The target is a DUF1493 family protein from Nevskiaceae, possibly a single domain of it: MLKELKDSALSLAFKAFLNEKFKDYGEVLDCEFDTTANRLSLHALLRGESAPVSAAVERYKIKRDVAGAYIVLHELSSSREWLTRLLNALFAGKRYAVPAAVGALL

The starting binder is a nanobody, numbered sequentially along its chain: QVQLVETGGGLVQAGGSLRLSCVASGGDFRTLMMGWFRQAPGKERDFVAGIIISSGNTYYQDSVKGRFTISRDNAKNTVYLQMNSLKPEDTAVYYCKADVYDYERGGRIIEVWGRGTLVTVSS

This is the structural model for those sequences.
Amino acid sequence: MLKELKDSALSLAFKAFLNEKFKDYGEVLDCEFDTTANRLSLHALLRGESAPVSAAVERYKIKRDVAGAYIVLHELSSSREWLTRLLNALFAGKRYAVPAAVGALL
Amino acid sequence: QVQLVETGGGLVQAGGSLRLSCVASGGDFRTLMMGWFRQAPGKERDFVAGIIISSGNTYYQDSVKGRFTISRDNAKNTVYLQMNSLKPEDTAVYYCKADVYDYERGGRIIEVWGRGTLVTVSS
């Protein structure tokens, strides 16, 4: 019960966050958290593309300190091999502060 | 290994209708998104329609909006493309595509394509 509500709330909040932050590059169409598996998946329509792509953070960790919550991304994947390589080069192993709405639910 | 099989292609007169089916089977997988692409002679393969499995949300190329409808049945491994008001420019090989989470490959997302089904729309 709580997991399903939490995962749905996280998915909505993070989708909204990504769409606000990255609106110039495309639109996140759907976002799905699995807080049991520490996995996040999404579908996006990138600017200039006619078809959506599927992508995921296959494993994440949450770290917390007095300043807030952070997400660390360990492995990313997507439906395109070149995009998988790019996502991992840009984001894997890095720490990101999460929005308060997302952090409160994690 | 996941396989996609399309059926329902054929020859139809302009203004007619066809319904394509695509069944995903084989292996240990979860479907994330399914959709249809088409390739006319001498052209690149173009997106036609897609459905995101988790939300049920659908997406269409502008040229087919209002004429084509993508859907799935309660068995989550089958999608349909209902094609109405067909035009000669809809003539193409229609390919089913699925983005799947492949548990046999350590849970990675992969892209799987069907072999295609020919749709010919005569004037």
């Amino acid at each position: 019960m709580l997991k399903e509500l939490k995962d749905s709330a996280l998915s909505l909040a993070f989708k909204a966050f990504l769409n606000e932050k990255f609106k110039d590059y495309g639109e996140v169409l759907d976002c799905e958290f699995d807080t049991t598996a520490n996995r996040l998946s999404l579908h996006a329509l990138l600017r200039g593309e006619s078809a959506p792509v599927s992508a995921a953070v296959e494993r994440y960790k949450i770290k917390r300190d007095v300043a807030g919550a952070y997400i660390v991304l360990h492995e990313l994947s997507s439906s395109r091999e070149w995009l998988t390589r790019l996502l991992n080069a840009l984001f894997a192993g890095k720490r990101y502060a999460v929005p308060a709405a997302v952090g409160a639910l994690l | 290994q996941v396989q996609l099989v399309e059926t329902g292609g054929g020859l139809v007169q302009a203004g007619g209708s066809l319904r394509l089916s695509c069944v995903a089977s084989g292996g240990d997988f979860r479907t994330l998104m399914m959709g249809w692409f088409r390739q006319a002679p001498g052209k690149e393969r173009d997106f036609v329609a897609g459905i995101i499995i988790s939300s049920g949300n659908t997406y269409y190329q502008d040229s087919v909006k209002g004429r084509f409808t993508i859907s799935r049945d309660n068995a989550k491994n089958t999608v349909y493309l209902q094609m109405n008001s067909l035009k000669p420019e809809d003539t193409a090989v229609y390919y089913c595509k699925a983005d799947v989470y492949d548990y046999e490959r350590g849970g990675r997302i992969i892209e799987v394509w069907g072999r295609g089904t020919l749709v010919t729309v005569s004037s």

Every structure and every change in binding here is computed, and none is measured.

The first mutant has serine in place of the binder's Met33 (CDR1), which rests on target Pro52, and glutamine in place of Ile52 (CDR2), which lies against target Asp30 and His43. How is the predicted favourability of binding affected? It falls sharply, and no reliable pose emerges. Losing two hydrophobic side chains probably costs packing. The starting design remains our template.

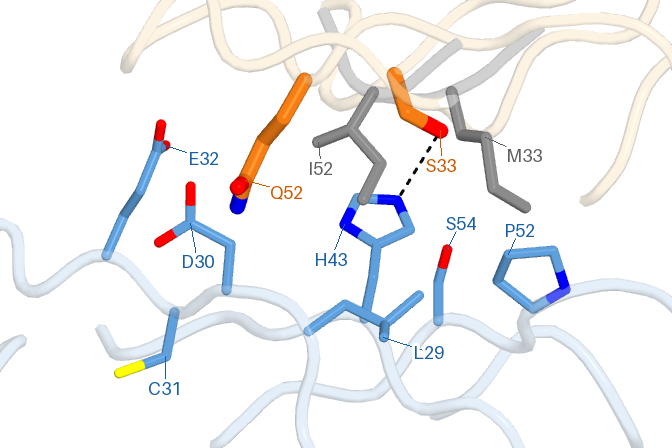
Binder Met33 to serine and Ile52 to glutamine near target Asp30, His43 and Pro52, with old side chains gray, new ones orange and target residues blue. Dashes in these pictures mark polar contacts in a single prediction; some don't hold up in repeat predictions, and the text doesn't count them.

Now put glutamine in place of the binder's Arg30 (CDR1), near the like-charged target Arg39, and isoleucine in place of Gly107 (CDR3), which grazes target Glu58. True or false: this mutant is predicted to bind less tightly than the template. True, far less, with no dependable pose. Any relief from repulsion seems outweighed, perhaps by the lost charge or the added bulk.

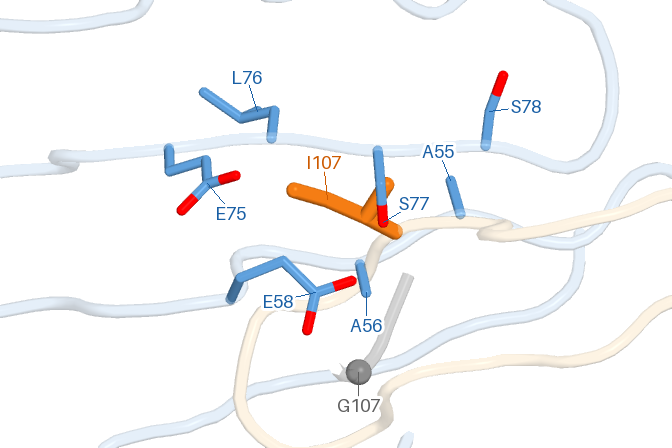
Binder Gly107 to isoleucine, overlaid on the template's pose, near target Ala56 and Glu58.

Take asparagine in place of the binder's Ser55 (CDR2), hydrogen-bonded to target Asp30, and threonine in place of Asp99 (CDR3), which bonds to target Ser54 and touches Ser79. Does predicted binding drop? Yes, steeply, and the pose is uncertain. Hydrogen bonds depend on reach and angle, so other polar groups may not substitute.

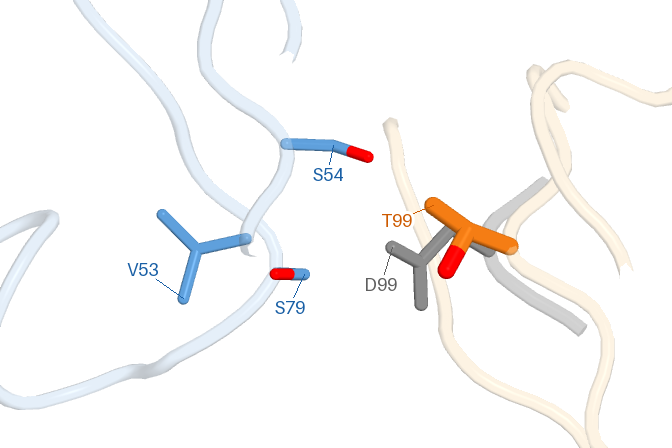
Binder Asp99 to threonine near target Ser54 and Ser79.

Pair glutamine in place of the binder's Arg30, again near target Arg39, with lysine in place of Ile109 (CDR3), which sits on target Ser54, Ala55, Ser78 and Ser79. Does this reduce predicted affinity? Yes, greatly, leaving no trustworthy pose. That uncharged patch may suit lysine poorly, though both mutants with Gln30 have now fared badly.

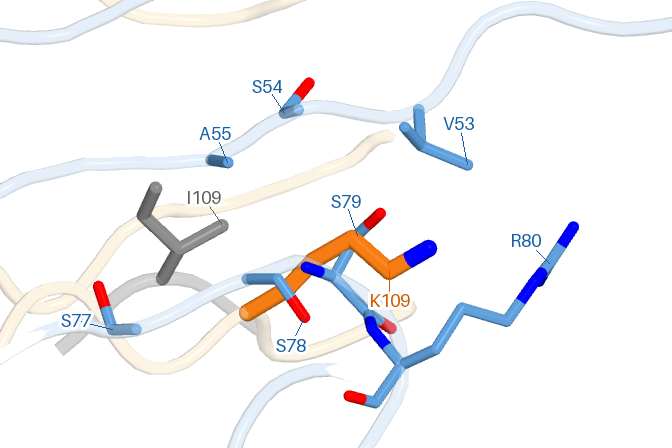
Binder Ile109 to lysine, overlaid on the template's pose, near target Ala55, Ser78 and Ser79.

Try threonine in place of the binder's Ser54 (CDR2), hydrogen-bonded to target Asp30, and glutamate in place of Arg108 (CDR3), which has no lasting contact. What happens to the computed favourability of binding? It plunges, with no settled pose. Threonine keeps a hydroxyl and Arg108 had no partner to lose, so the contacts offer little explanation.

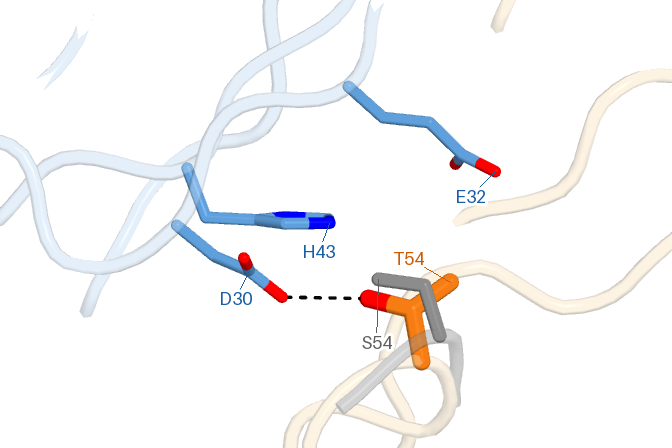
Binder Ser54 to threonine near target Asp30 and Glu32.

Next comes arginine in place of the binder's Ser54, that partner of target Asp30, with serine in place of Glu111 (CDR3), salt-bridged to target Arg80. True or false: predicted binding is weaker. False; it is tighter, and this becomes the template. Arg54 forms salt bridges with target Asp30 and Glu32 and bonds to the backbone of Cys31, while Ser111 bonds to the backbone of target Ser79. Binder Arg30 now pairs with target Glu32, although binder Ile52 and Ser55 lose their hold on Asp30. A long, positive side chain plausibly suits this acidic strand.

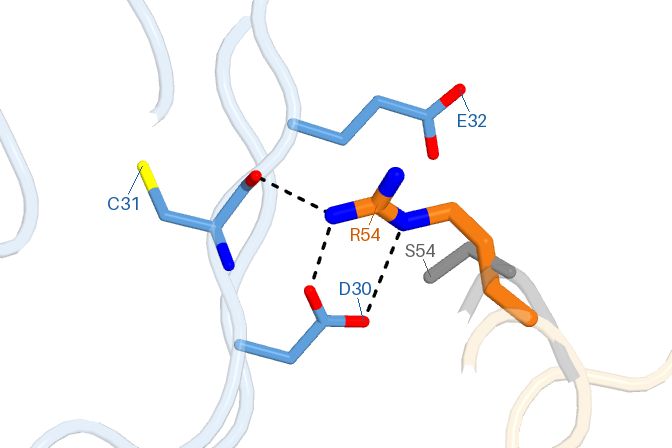
Binder Ser54 to arginine beside target Asp30, Cys31 and Glu32.

Consider asparagine in place of the binder's Leu32 (CDR1), which brushes target His43, and serine in place of Ile109, spread over target Ser54, Ala55, Ala56, Ser78 and Ser79. Does modelled binding drop? Yes, a long way, and the binder cannot be placed reliably. Serine is probably too small to cover that patch.

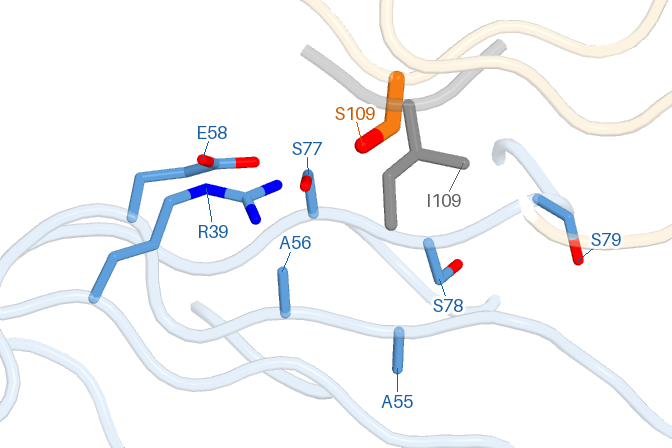
Binder Ile109 to serine, overlaid on the template's pose, near target Ala55, Ala56 and Ser78.

Does valine in place of the binder's Tyr59 (CDR2), which lies on target Leu29 and Pro52, together with histidine in place of Ser111, bonded to the backbone of target Ser79, reduce predicted affinity? Yes, severely, with no credible pose. The pair removes an aromatic ring and a hydroxyl with a partner, and we cannot separate their effects.

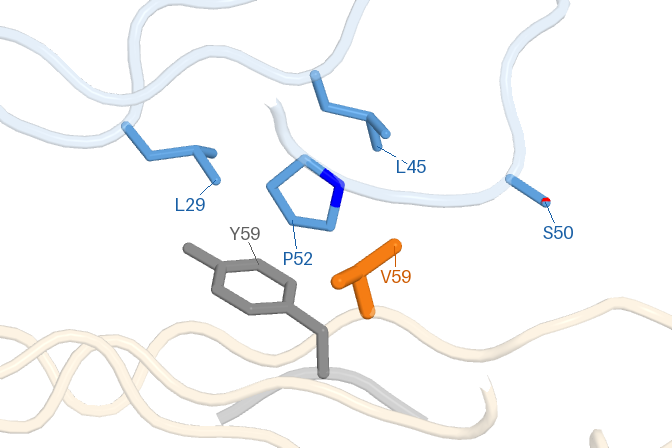
Binder Tyr59 to valine near target Leu29 and Pro52.

Put glycine in place of the binder's Leu32, just touching target His43, and threonine in place of Ile52, packed against target Leu29 and His43. How does the predicted favourability of binding respond? It goes down, so the template stays. Thr52 and Ser55 bond to target Asp30, and Met33 reaches target His43. But the binder loses the salt bridges from Arg54 to Asp30 and from Arg30 to Glu32, and Asp99's bond to target Ser79, probably a poor trade.

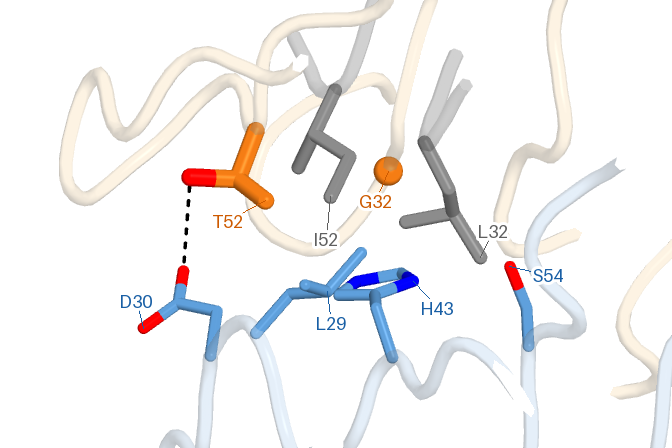
Binder Ile52 to threonine and Leu32 to glycine near target Leu29, Asp30 and His43.

Now take isoleucine in place of the binder's Leu32, beside target His43, and phenylalanine in place of Arg54, which holds target Asp30, Cys31 and Glu32. True or false: this mutant is expected to bind less tightly. True, much less, and its pose is unresolved. The likely cause is that phenylalanine offers neither charge nor a side-chain hydrogen bond.

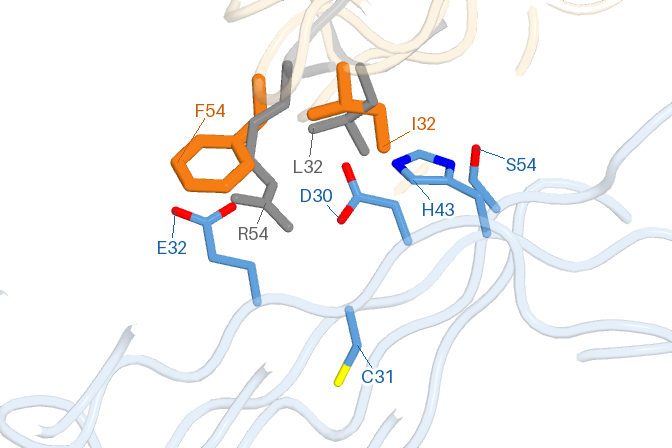
Binder Arg54 to phenylalanine and Leu32 to isoleucine near target Asp30, Glu32 and His43.

Judge leucine in place of the binder's Tyr59, on target Leu29 and Pro52, with proline in place of Ile109, on the target's serine and alanine patch: does predicted binding drop? Yes, heavily, with no convincing pose. Proline may distort CDR3 as well as giving up isoleucine's packing.

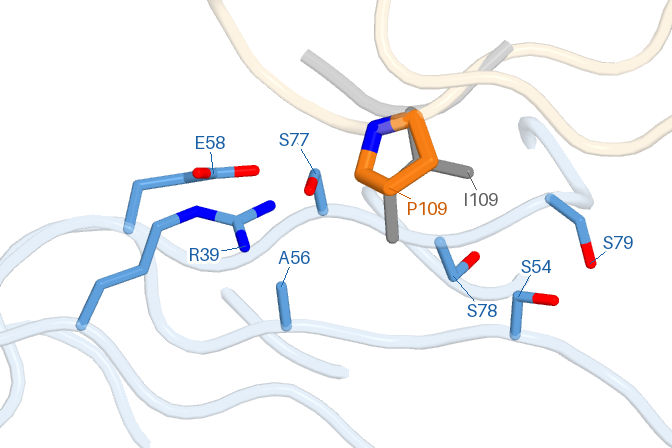
Binder Ile109 to proline, overlaid on the template's pose, near target Ala56, Ser78 and Ser79.

Combine the same leucine in place of Tyr59 with asparagine in place of the binder's Gly107, which skims target Arg39 and Glu58. Is computed affinity reduced? Yes, drastically, and again the pose is in doubt. Leucine may fit poorly by target Leu29 and Pro52, but it has not been tried alone.

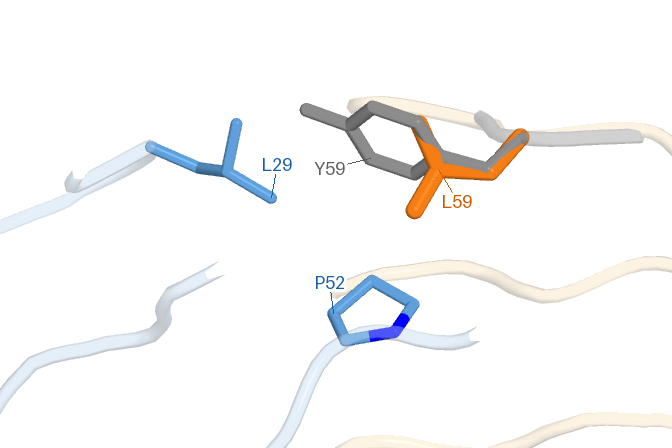
Binder Tyr59 to leucine, overlaid on the template's pose, near target Leu29 and Pro52.

In the binder's CDR3, put arginine in place of Tyr101, which leans on target Arg39, lysine in place of Gly107, near target Arg39 and Glu58, and glutamate in place of Ser111, bonded to the backbone of target Ser79. How is the predicted favourability of binding affected? It goes up, and all three mutations enter the template. Arg101 still lies against Arg39 and adds a hydrogen bond to target Ser41 and a salt bridge to Glu58. These probably outweigh the positive charge that it and Lys107 bring near Arg39. The restored Glu111 hardly meets Ser79.

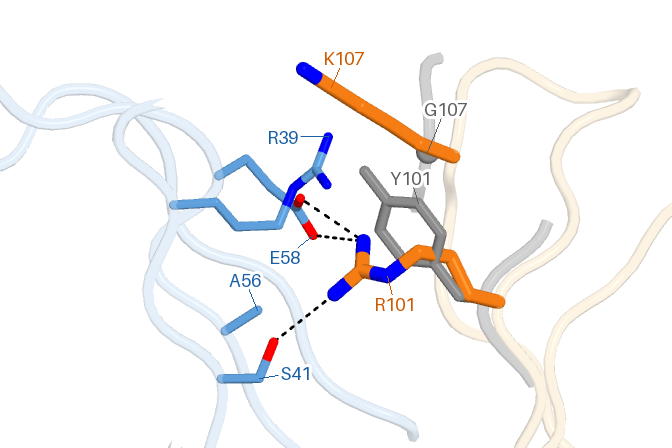
Binder Tyr101 to arginine and Gly107 to lysine near target Arg39, Ser41 and Glu58.

Try isoleucine in place of the binder's Tyr59, on target Leu29 and Pro52, and glutamine in place of Asp99, hydrogen-bonded to target Ser54 and Ser79. True or false: modelled binding is weaker. True, and the template stays. Ile59 keeps both neighbours, and binder Asn57 gains a bond to Leu29's backbone. Gln99 bonds to target Ser54 and the backbone of Pro52, but no longer to Ser79. Short, charged aspartate may bridge the two serines better.

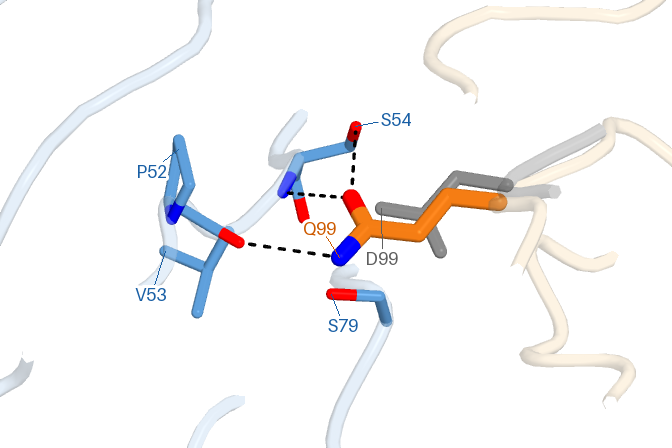
Binder Asp99 to glutamine near target Pro52, Ser54 and Ser79.

Judge lysine in place of the binder's Arg30, now only grazing target Glu32, with threonine in place of Ser55, in slight contact with target Asp30: does predicted binding drop? No, it climbs, and both are carried forward. Thr55 settles against Asp30, perhaps helped by its extra methyl. Lys30 keeps the positive charge but has no persistent partner in this model.

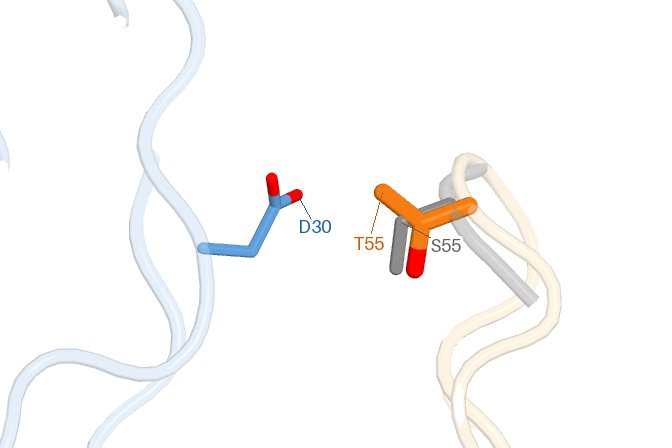
Binder Ser55 to threonine beside target Asp30.

Does valine in place of the binder's Tyr59, now resting on target Leu29, with arginine in place of Gly106 (CDR3), which has no stable contact, reduce predicted affinity? No, it raises it, giving a new template. Val59 lies against target Pro52 and binder Arg108 now meets target Glu58, while Arg106 finds no steady partner and may act by reshaping the loop. Valine fared badly alongside His111 in an earlier template, so its effect seems to depend on context.

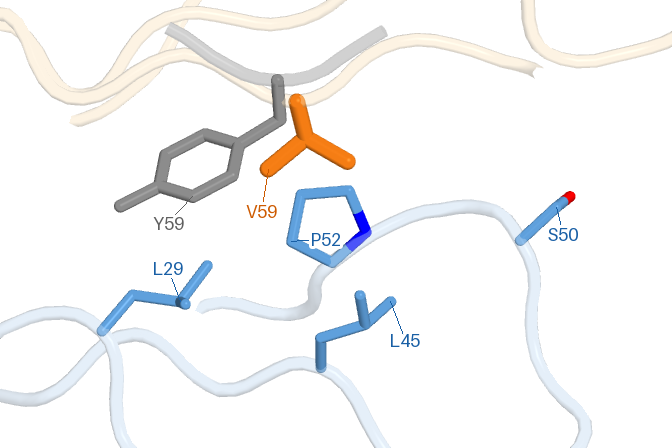
Binder Tyr59 to valine near target Leu29 and Pro52.

Take phenylalanine in place of the binder's Arg54, salt-bridged to target Asp30, leucine in place of Val59, on target Pro52, and asparagine in place of Asp99, bonded to target Ser54 and Ser79. What happens to the predicted favourability of binding? It collapses, with no reliable pose. Two interface charges vanish at once, which may be enough, though leucine at 59 also remains suspect.

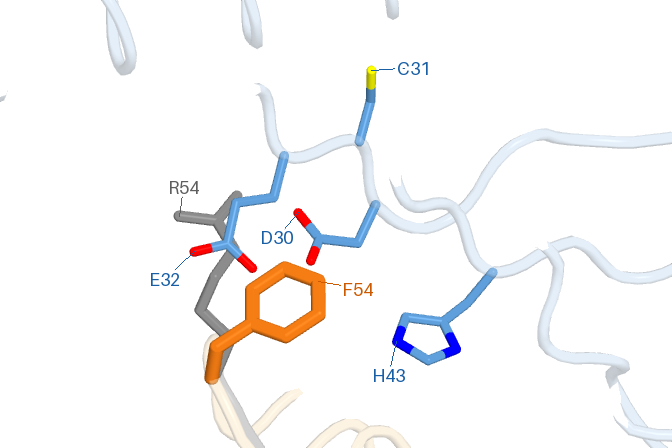
Binder Arg54 to phenylalanine, overlaid on the template's pose, near target Asp30, Cys31 and Glu32.

The best design overall is therefore the template carrying Lys30, Arg54, Thr55, Val59, Arg101, Arg106 and Lys107, predicted to bind far better than the start and with a confidently modelled interface: QVQLVETGGGLVQAGGSLRLSCVASGGDFKTLMMGWFRQAPGKERDFVAGIIIRTGNTVYQDSVKGRFTISRDNAKNTVYLQMNSLKPEDTAVYYCKADVRDYERRKRIIEVWGRGTLVTVSS

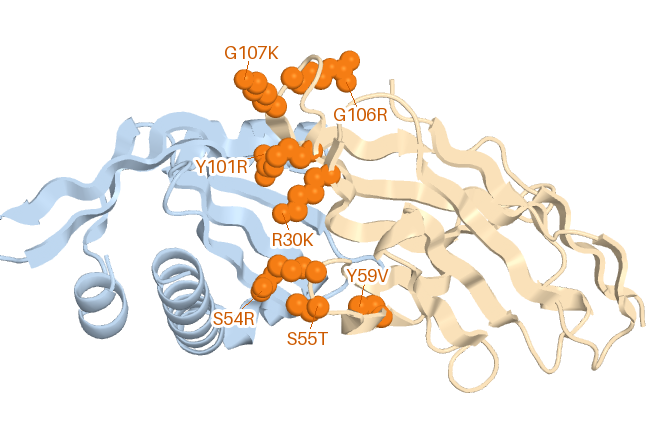
The final complex, with the target pale blue, the binder pale orange and side chains that differ from the start as orange spheres.

So what does this target want? Mutations always came in groups, so individual roles are inferred. The predictions favor positive side chains facing its acidic residues: binder Arg54 at Asp30, Arg101 at Glu58, and Lys30, which pairs with Glu32 in the final model. They favor binder Asp99 between target Ser54 and Ser79, and compact Thr55 against target Asp30.

They also favor hydrophobic cover: binder Met33, Phe37, Phe47 and Val59 around the target's Ser50 to Pro52 loop, Ile52 over target Leu29 and His43, and Ile109 on the serine and alanine patch. Binder position 111 looks less demanding, since both serine and glutamate appear in improved designs. The predictions argue against removing the binder's charges at 30, 54 and 99, making 52 polar, putting leucine at 59, or replacing Leu32 or Ile109.